# Substitutions in a minibinder against an Actinomycetes helix-turn-helix protein

The target was a helix-turn-helix protein from Actinomycetes.

Target sequence: MARPARPHPRDLTQSWPDTPSTSAVGEVARLFSLNLRAAIGERSLRAAATACELSHVTLASILDGRAWPDLETIAKLEHGLQTRLWPTA

Starting binder: MSSSSSSSLSVFSGRAAEVLREFAAMYERYRRQYEEARSGSEEARRRLRESYEAMQADEAAFFEALERA

In silico complex, binder last:
């Protein structure tokens, strides 16, 4: 028995990552990815991934909207890049 | 510099905002423990592992709730 797969963040936008999402969950992922891209800046994806103790495949997937970040990944990114990426209250 | 306003939860409203606020609170607790674990104590690393394991069901429930909002 199969369940419907969760959509990827990019599936919830017309043009990832530049257009707003039609859902709150997609929109938070979109904003996170924009903050992430800005924090990486001119660093290579490999250098940024190394700084965050992540595989570069994982980092690329989040930026491309093909993965949802979990708590550990968010923390690794914010620590490694020394900035806040997730929306705060 | 206080240029992070675009990442504020205030851009969301209704049930989505409530769900996101709950997740943000959970994440803030995890982030603090993550920072403590980076300082190296074995007890801090153990607490981080235990916190993550305890939060996994809540994280899954959060995504389900947010999708419905």
């Amino acid at each position: 028995m199969a369940r419907p797969a969760r959509p990827h963040p990019r599936d919830l936008t017309q043009s990832w990552p530049d257009t707003p999402s039609t859902s709150a969950v997609g929109e938070v992922a979109r904003l996170f990815s924009l903050n992430l891209r800005a924090a990486i800046g001119e660093r290579s994806l490999r250098a940024a991934a190394t700084a965050c103790e992540l595989s570069h495949v994982t980092l690329a997937s989040i930026l491309d909207g093909r993965a949802w970040p979990d708590l550990e990944t968010i923390a690794k990114l914010e620590h490694g890049l020394q900035t806040r990426l997730w929306p705060t209250a | 510099m206080s240029s992070s306003s675009s990442s504020s939860l205030s851009v969301f409203s209704g049930r989505a905002a409530e769900v996101l606020r709950e997740f943000a609170a959970m994440y803030e607790r995890y982030r603090r423990q993550y920072e403590e674990a980076r300082s190296g104590s074995e007890e801090a690393r153990r607490r981080l592992r235990e916190s993550y394991e305890a939060m996994q069901a809540d994280e899954a429930a959060f995504f389900e709730a947010l999708e419905r909002a």

All structures and outcomes were computed, and none was measured experimentally.

## The N-terminal loop and the helical binding face

The first mutant changed binder serine 5 to aspartate, at a loop position with no stable target contact. Predicted binding was essentially unchanged, and the starting design remained the current lead. The aspartate found no partner either, which probably explains why the added charge mattered little.

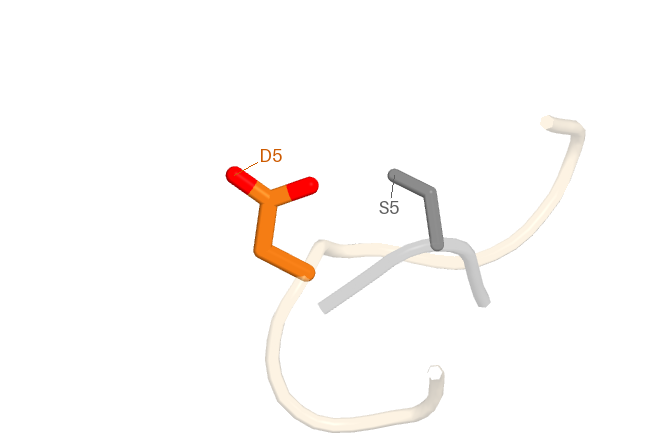
Serine 5 to aspartate, with the old side chain gray and the new one orange; target residues, blue in other close-ups, are too distant to appear. These views use one predicted model apiece and draw its polar contacts as dashes; the discussion ignores those that don't recur across predictions.

The next mutant combined alanine 24 to leucine, phenylalanine 63 to leucine and leucine 66 to glutamine. In helix 1, binder Ala24 had grazed target Pro87. In helix 2, Phe63 had covered target Arg6, Val25 and Trp68, and Leu66 had met target Ala24 and Val25. Computed binding went down. The binder shifted, and although Leu24 reached target Val28, Trp86, Pro87 and Ala89, Leu63 kept only Val25. Smaller or more polar residues on this hydrophobic patch may have outweighed the new packing.

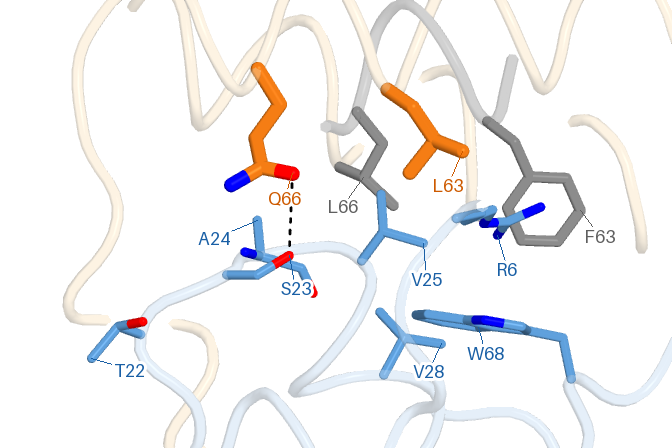
Phenylalanine 63 to leucine and leucine 66 to glutamine, near target Arg6, Ala24, Val25 and Trp68.

Tyrosine 34 to leucine was paired with methionine 55 to serine. The tyrosine had rested on target Ala75, Lys76 and His79, and the methionine on Leu71. This mutant came out behind in the prediction. Both replacements hardly reached the target, suggesting that the shorter side chains left its helix poorly covered.

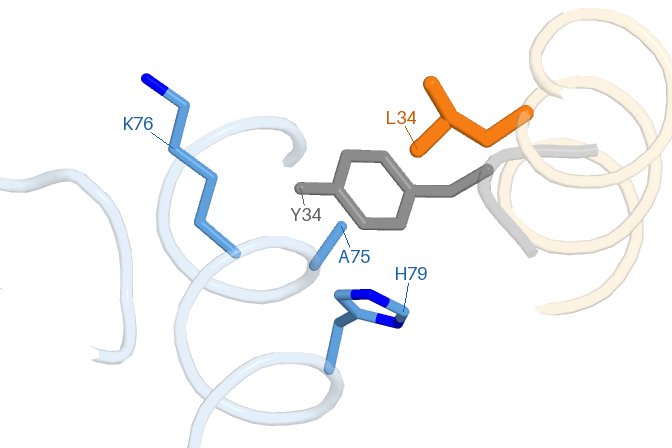
Tyrosine 34 to leucine, beside target Ala75, Lys76 and His79.

Phenylalanine 62 to glycine removed a helix 2 ring that had only brushed target Trp86. Predicted binding was reduced. Gly62 made no lasting contact, and binder Phe23 and Tyr52 lost their packing with target Ile74 and hydrogen bond to Asp70, respectively. The ring may have supported other interface residues, or glycine may have loosened the helix.

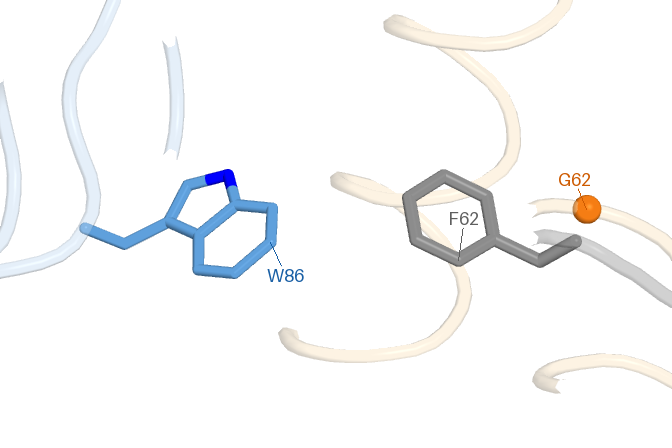
Phenylalanine 62 to glycine, beside target Trp86.

## Around target Leu71, His79 and Trp86

Glutamate 59 to valine altered a helix 2 residue that had lain against target Asp70 and Leu71 and hydrogen-bonded to the Leu71 backbone. Computed binding went up, and this mutant became the current lead. Valine retained only the packing with Leu71. A nonpolar group probably suited that leucine better than a carboxylate, which is costly to bury and had sat beside the acidic Asp70.

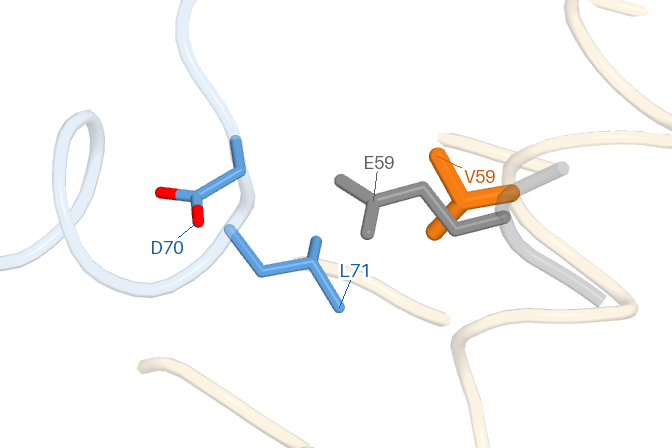
Glutamate 59 to valine, with target Asp70 and Leu71.

In helix 1, arginine 31 to valine accompanied arginine 38 to threonine. Arg31 had been near the similarly charged target Arg84, while Arg38 had formed a salt bridge with target Glu53 and both packed against and hydrogen-bonded to His79. The mutant was expected to be a weaker binder than the current lead. Val31 had no target partner, Thr38 kept only the His79 packing, and binder Phe23 lost contact with target Leu71. Any relief of charge repulsion apparently failed to offset the losses.

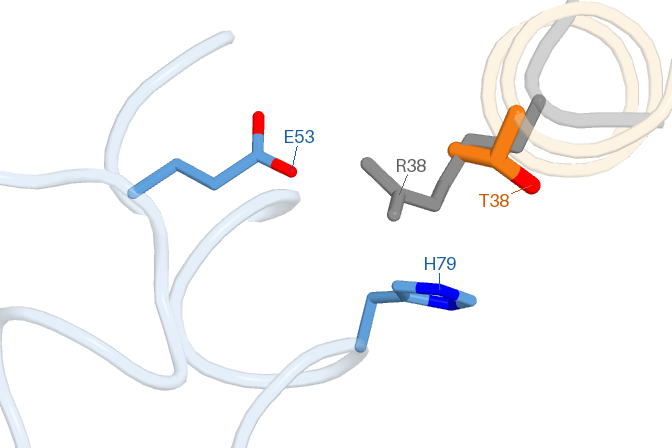
Arginine 38 to threonine, with target Glu53 and His79.

Alanine 24 to asparagine was then combined with arginine 38 to leucine, replacing the residue that grazed target Pro87 and the one that engaged Glu53 and His79. Predicted binding improved, and both substitutions joined Val59 in the current lead. Asn24 hydrogen-bonded to target Trp86 and the Pro87 backbone, Leu38 lay against His79, and binder Arg31 gained a salt bridge with target Glu78. The new polar contacts plausibly more than repaid those lost with Arg38, although neither substitution was tested alone.

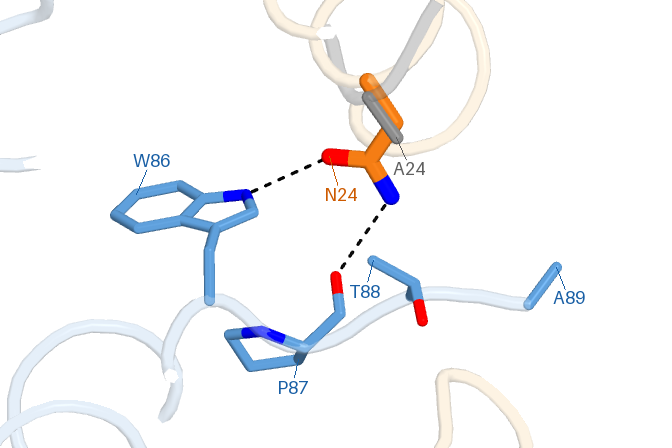
Alanine 24 to asparagine, with target Trp86, Pro87, Thr88 and Ala89.

## Target Ala24 to Leu31 and Trp68 to Ala75

Phenylalanine 12 to leucine shortened a loop residue that had spanned target Ala24, Glu27, Val28 and Leu31. Computed binding stayed about level, so the substitution was not kept. Leu12 touched only target Ala24, but binder Leu9 picked up target Leu31 and binder Leu20 picked up Ala89, which may have compensated.

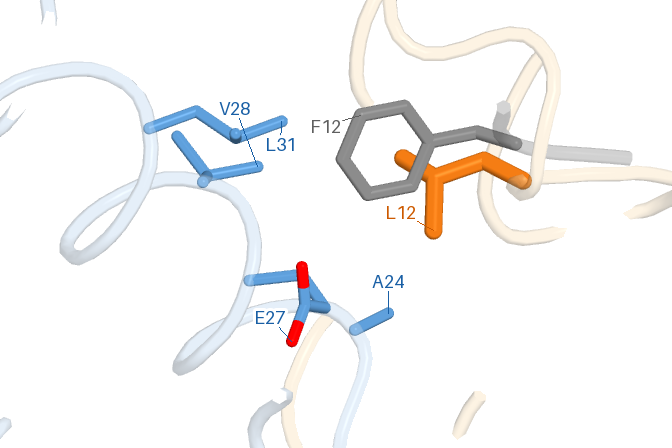
Phenylalanine 12 to leucine, with target Ala24, Glu27, Val28 and Leu31.

Tyrosine 30 to phenylalanine and phenylalanine 63 to tyrosine removed a hydroxyl from one ring and added one to another. Tyr30 had contacted target Leu71, Glu72 and Ala75, and Phe63 had contacted Val25 and Trp68. The mutant came out about even in the prediction, leaving the current lead in place. Both rings held their partners, and Tyr63 hydrogen-bonded to the target Pro69 backbone. Losses elsewhere, including the salt bridge from binder Arg31, may have cancelled any gain.

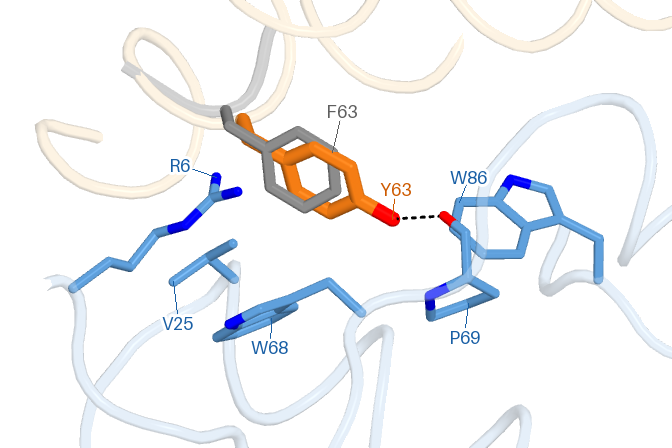
Phenylalanine 63 to tyrosine, near target Val25, Trp68 and Pro69.

Another mutant carried tyrosine 30 to valine, leucine 66 to phenylalanine and glutamate 67 to glutamine. Tyr30 had covered target Leu71, Glu72 and Ala75, Leu66 had fitted against Ala24, Val25 and Val28, and Glu67 had touched Val25. Predicted binding was greatly reduced. The binder could not be placed reliably, so no new contacts could be assigned. Loss of the ring at position 30 and crowding at position 66 were both possible causes.

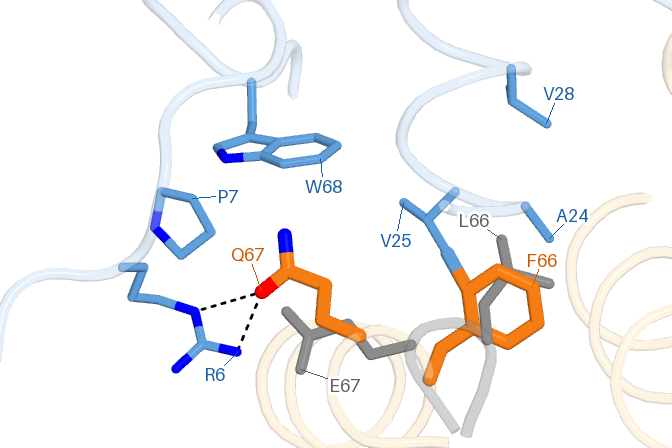
Leucine 66 to phenylalanine and glutamate 67 to glutamine, near target Arg6, Ala24, Val25 and Val28.

Phenylalanine 23 to leucine in helix 1 came with tyrosine 52 to aspartate in helix 2. Phe23 had contacted target Leu71 and Trp86, while Tyr52 had lain along Asp70, Leu71 and Glu72 and hydrogen-bonded to Asp70. The pair came out far behind in the prediction. The binder moved, Leu23 retained only Trp86, and Asp52 had no stable partner. Repulsion from target Asp70 and Glu72 probably compounded the poorer coverage of Leu71.

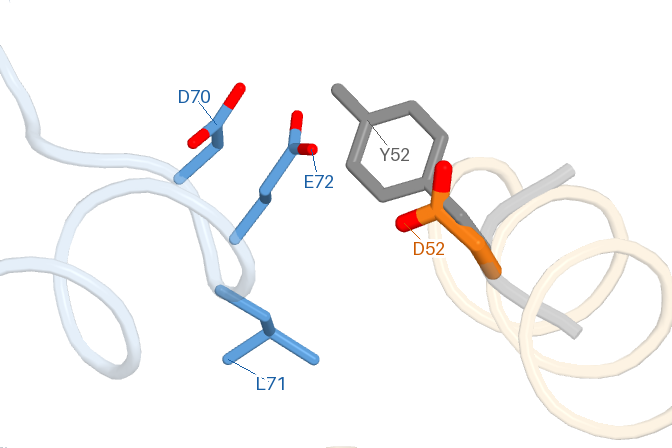
Tyrosine 52 to aspartate, with target Asp70, Leu71 and Glu72.

## The target's C-terminal loop and neighbouring helices

Leucine 9 to histidine was tested with leucine 66 to valine. Leu9, in the binder's loop, had run along target Pro87, Thr88 and Ala89, with a main-chain hydrogen bond to Thr88. Leu66 had contacted target Ala24, Val25 and Val28. Computed binding went down sharply. His9 disengaged, Val66 reached only Val25, and binder Phe12 lost part of its packing. Weakening both hydrophobic contacts together likely loosened this end of the interface.

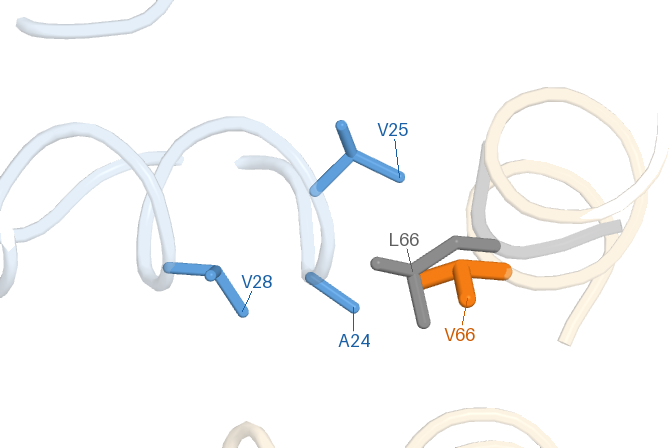
Leucine 66 to valine, with target Ala24, Val25 and Val28.

Alanine 16 to glycine removed a methyl group from a helix 1 residue in marginal contact with target Ala24. The result was expected to be a weaker binder. Gly16 had no persistent contact, and hydrogen bonds from binder Leu9 and Asn24 to the target backbone disappeared, as did the Arg31 salt bridge. Because the alanine had touched so little, a more flexible helix was a likelier cause than lost packing.

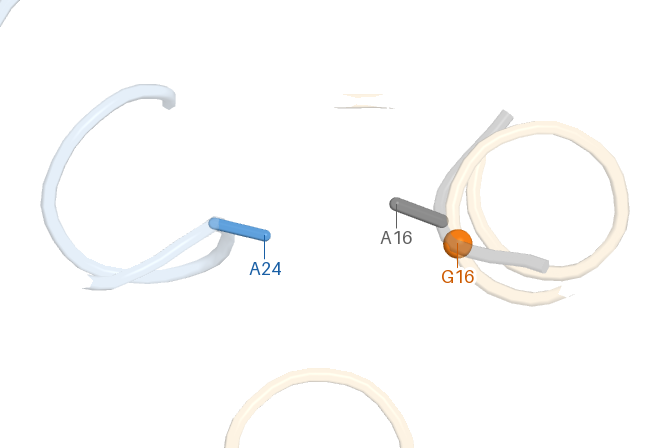
Alanine 16 to glycine, beside target Ala24.

Tyrosine 34 to phenylalanine took the hydroxyl off the ring facing target Ala75, Lys76 and His79. Predicted binding was effectively unchanged, and the current lead kept its tyrosine. Phenylalanine met the same residues, indicating that the ring probably mattered more than the hydroxyl.

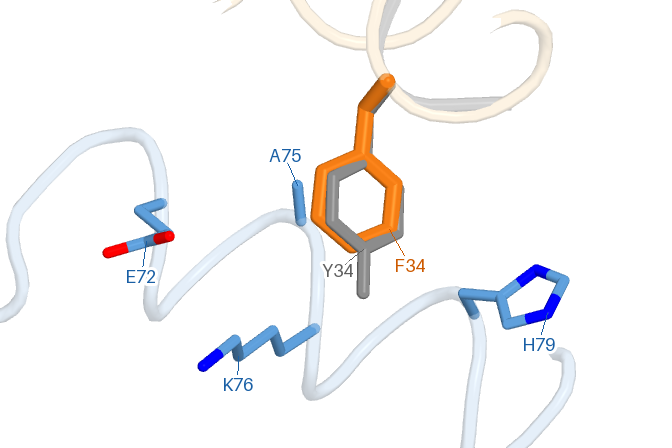
Tyrosine 34 to phenylalanine, with target Glu72, Ala75, Lys76 and His79.

Leucine 9 to isoleucine was combined with leucine 20 to proline. Leu9 had lined target Pro87 to Ala89, and Leu20, in helix 1, had rested on target Val28. Computed binding dropped steeply, and no dependable bound arrangement emerged. Proline lacks the backbone amide hydrogen that a helix uses for bonding, so disruption of helix 1 was plausible, though Ile9 could also have contributed.

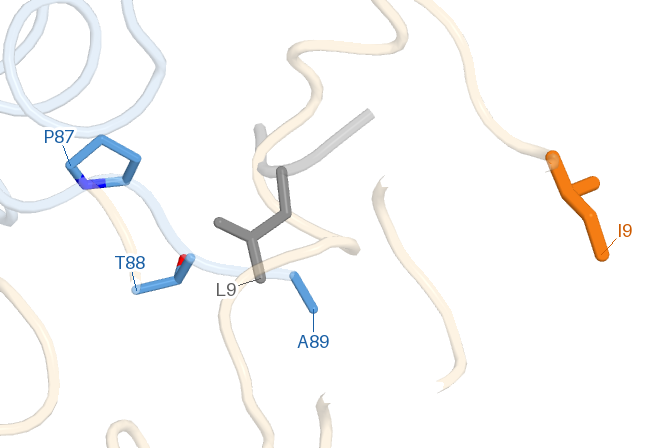
Leucine 9 to isoleucine, overlaid on the earlier design's pose, with target Pro87, Thr88 and Ala89.

## Around target Asp70, His79 and Arg6

Glutamate 35 to isoleucine was paired with tyrosine 52 to asparagine. Glu35 had touched and hydrogen-bonded to target His79, while Tyr52 had covered Asp70 to Glu72 and hydrogen-bonded to Asp70. The prediction showed little difference, and neither substitution was retained. Ile35 made no regular contact and Asn52 only skimmed Leu71, so the contacts did not explain this tolerance. The result suggested that the earlier Asp52 mutant had suffered from its charge or from Leu23, more than from losing the tyrosine.

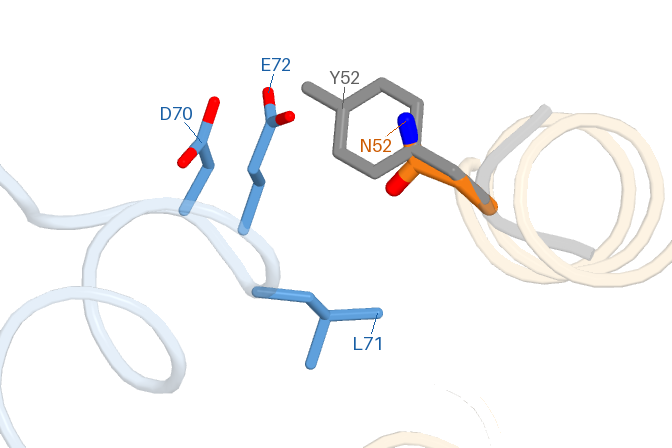
Tyrosine 52 to asparagine, with target Asp70, Leu71 and Glu72.

Valine 59 to lysine placed a long, charged side chain where valine had met target Leu71. This mutant was expected to be a much weaker binder. Lys59 lost that packing and only brushed target Asp70, forming no salt bridge. With valine also ahead of glutamate, the site appeared to prefer a compact nonpolar residue to either charge.

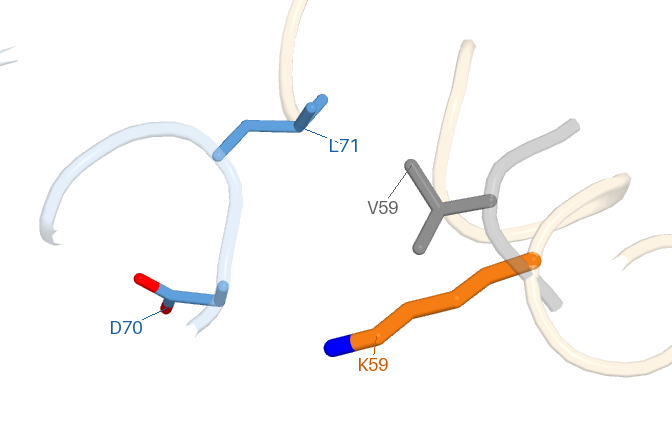
Valine 59 to lysine, with target Asp70 and Leu71.

In helix 2, alanine 60 to glutamate was combined with phenylalanine 63 to tyrosine and glutamate 67 to glycine. Ala60 had lacked a stable partner, Phe63 had rested on target Val25 and Trp68, and Glu67 on Val25. The mutant came out ahead in the prediction and became the current lead. Glu60 formed a salt bridge with target Arg6, and Tyr63 kept the ring's packing while hydrogen-bonding to the Pro69 backbone. Gly67 scarcely reached Val25, and binder Leu9 lost contact with target Thr88 and Ala89. Since Tyr63 had brought no net gain alongside Phe30, the salt bridge was a plausible contributor, but no mutant isolated it.

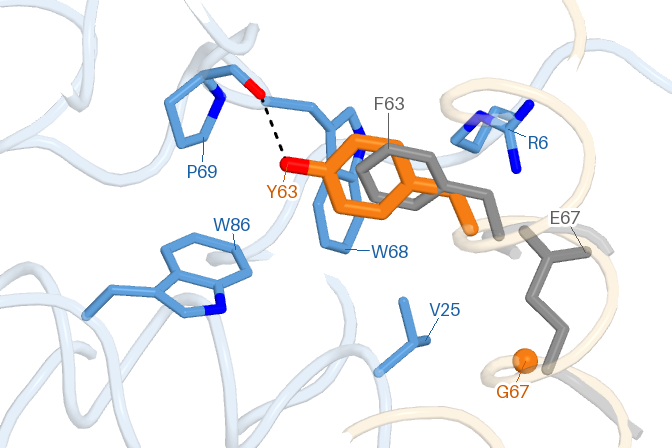
Phenylalanine 63 to tyrosine and glutamate 67 to glycine, near target Arg6, Val25, Trp68 and Pro69.

## The whole interface

That mutant was the best design overall, with a confidently modelled interface and predicted binding far better than at the start. It carried alanine 24 to asparagine, arginine 38 to leucine, glutamate 59 to valine, alanine 60 to glutamate, phenylalanine 63 to tyrosine and glutamate 67 to glycine.

Final binder: MSSSSSSSLSVFSGRAAEVLREFNAMYERYRRQYEEALSGSEEARRRLRESYEAMQADVEAFYEALGRA

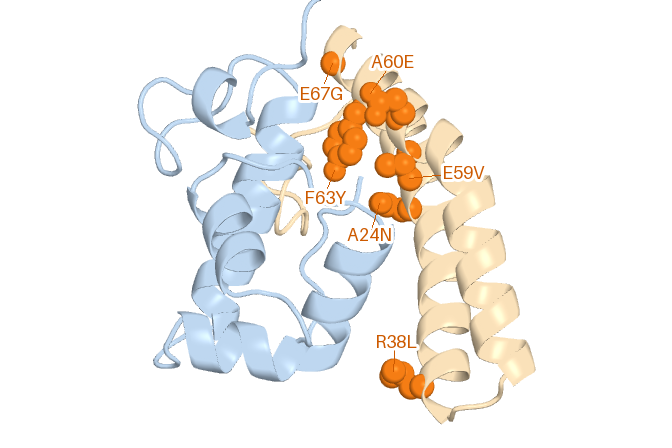
The final complex, with the target pale blue, the binder pale orange and side chains that differ from the start as orange spheres.

The predictions favored broad hydrophobic coverage of the target helix from Leu71 to His79, supplied by binder Phe23, Tyr27, Tyr30, Tyr34, Leu38, Met55 and Val59. The clearest preference was for a compact nonpolar residue at position 59, while either tyrosine or phenylalanine served at positions 30 and 34. Around target Val25, the favored designs had an aromatic ring at binder position 63 and leucine at 66. Every mutant replacing that leucine fell behind, although each also carried other substitutions.

Polar residues were favored where they had a matching partner: binder Asn24 with target Trp86 and Pro87, Glu60 with Arg6, and Tyr63 with Pro69, all introduced in combinations. The hydrogen bond from binder Tyr27 to target Glu78 and the salt bridge from binder Glu28 to target Arg84 appeared in both the starting and final designs but were not tested. Binder positions 5, 12, 35 and 52 tolerated some variation.

The predictions argued against charge at binder position 59 and against glycine at helical positions 16 and 62, even though the original residues there hardly touched the target. Glycine was accommodated at position 67, near the chain end. Less directly, the combined substitutions argued for avoiding proline within helix 1, an acidic residue at position 52 facing target Asp70 and Glu72, and smaller side chains in place of the rings at positions 23, 30, 34 and 63.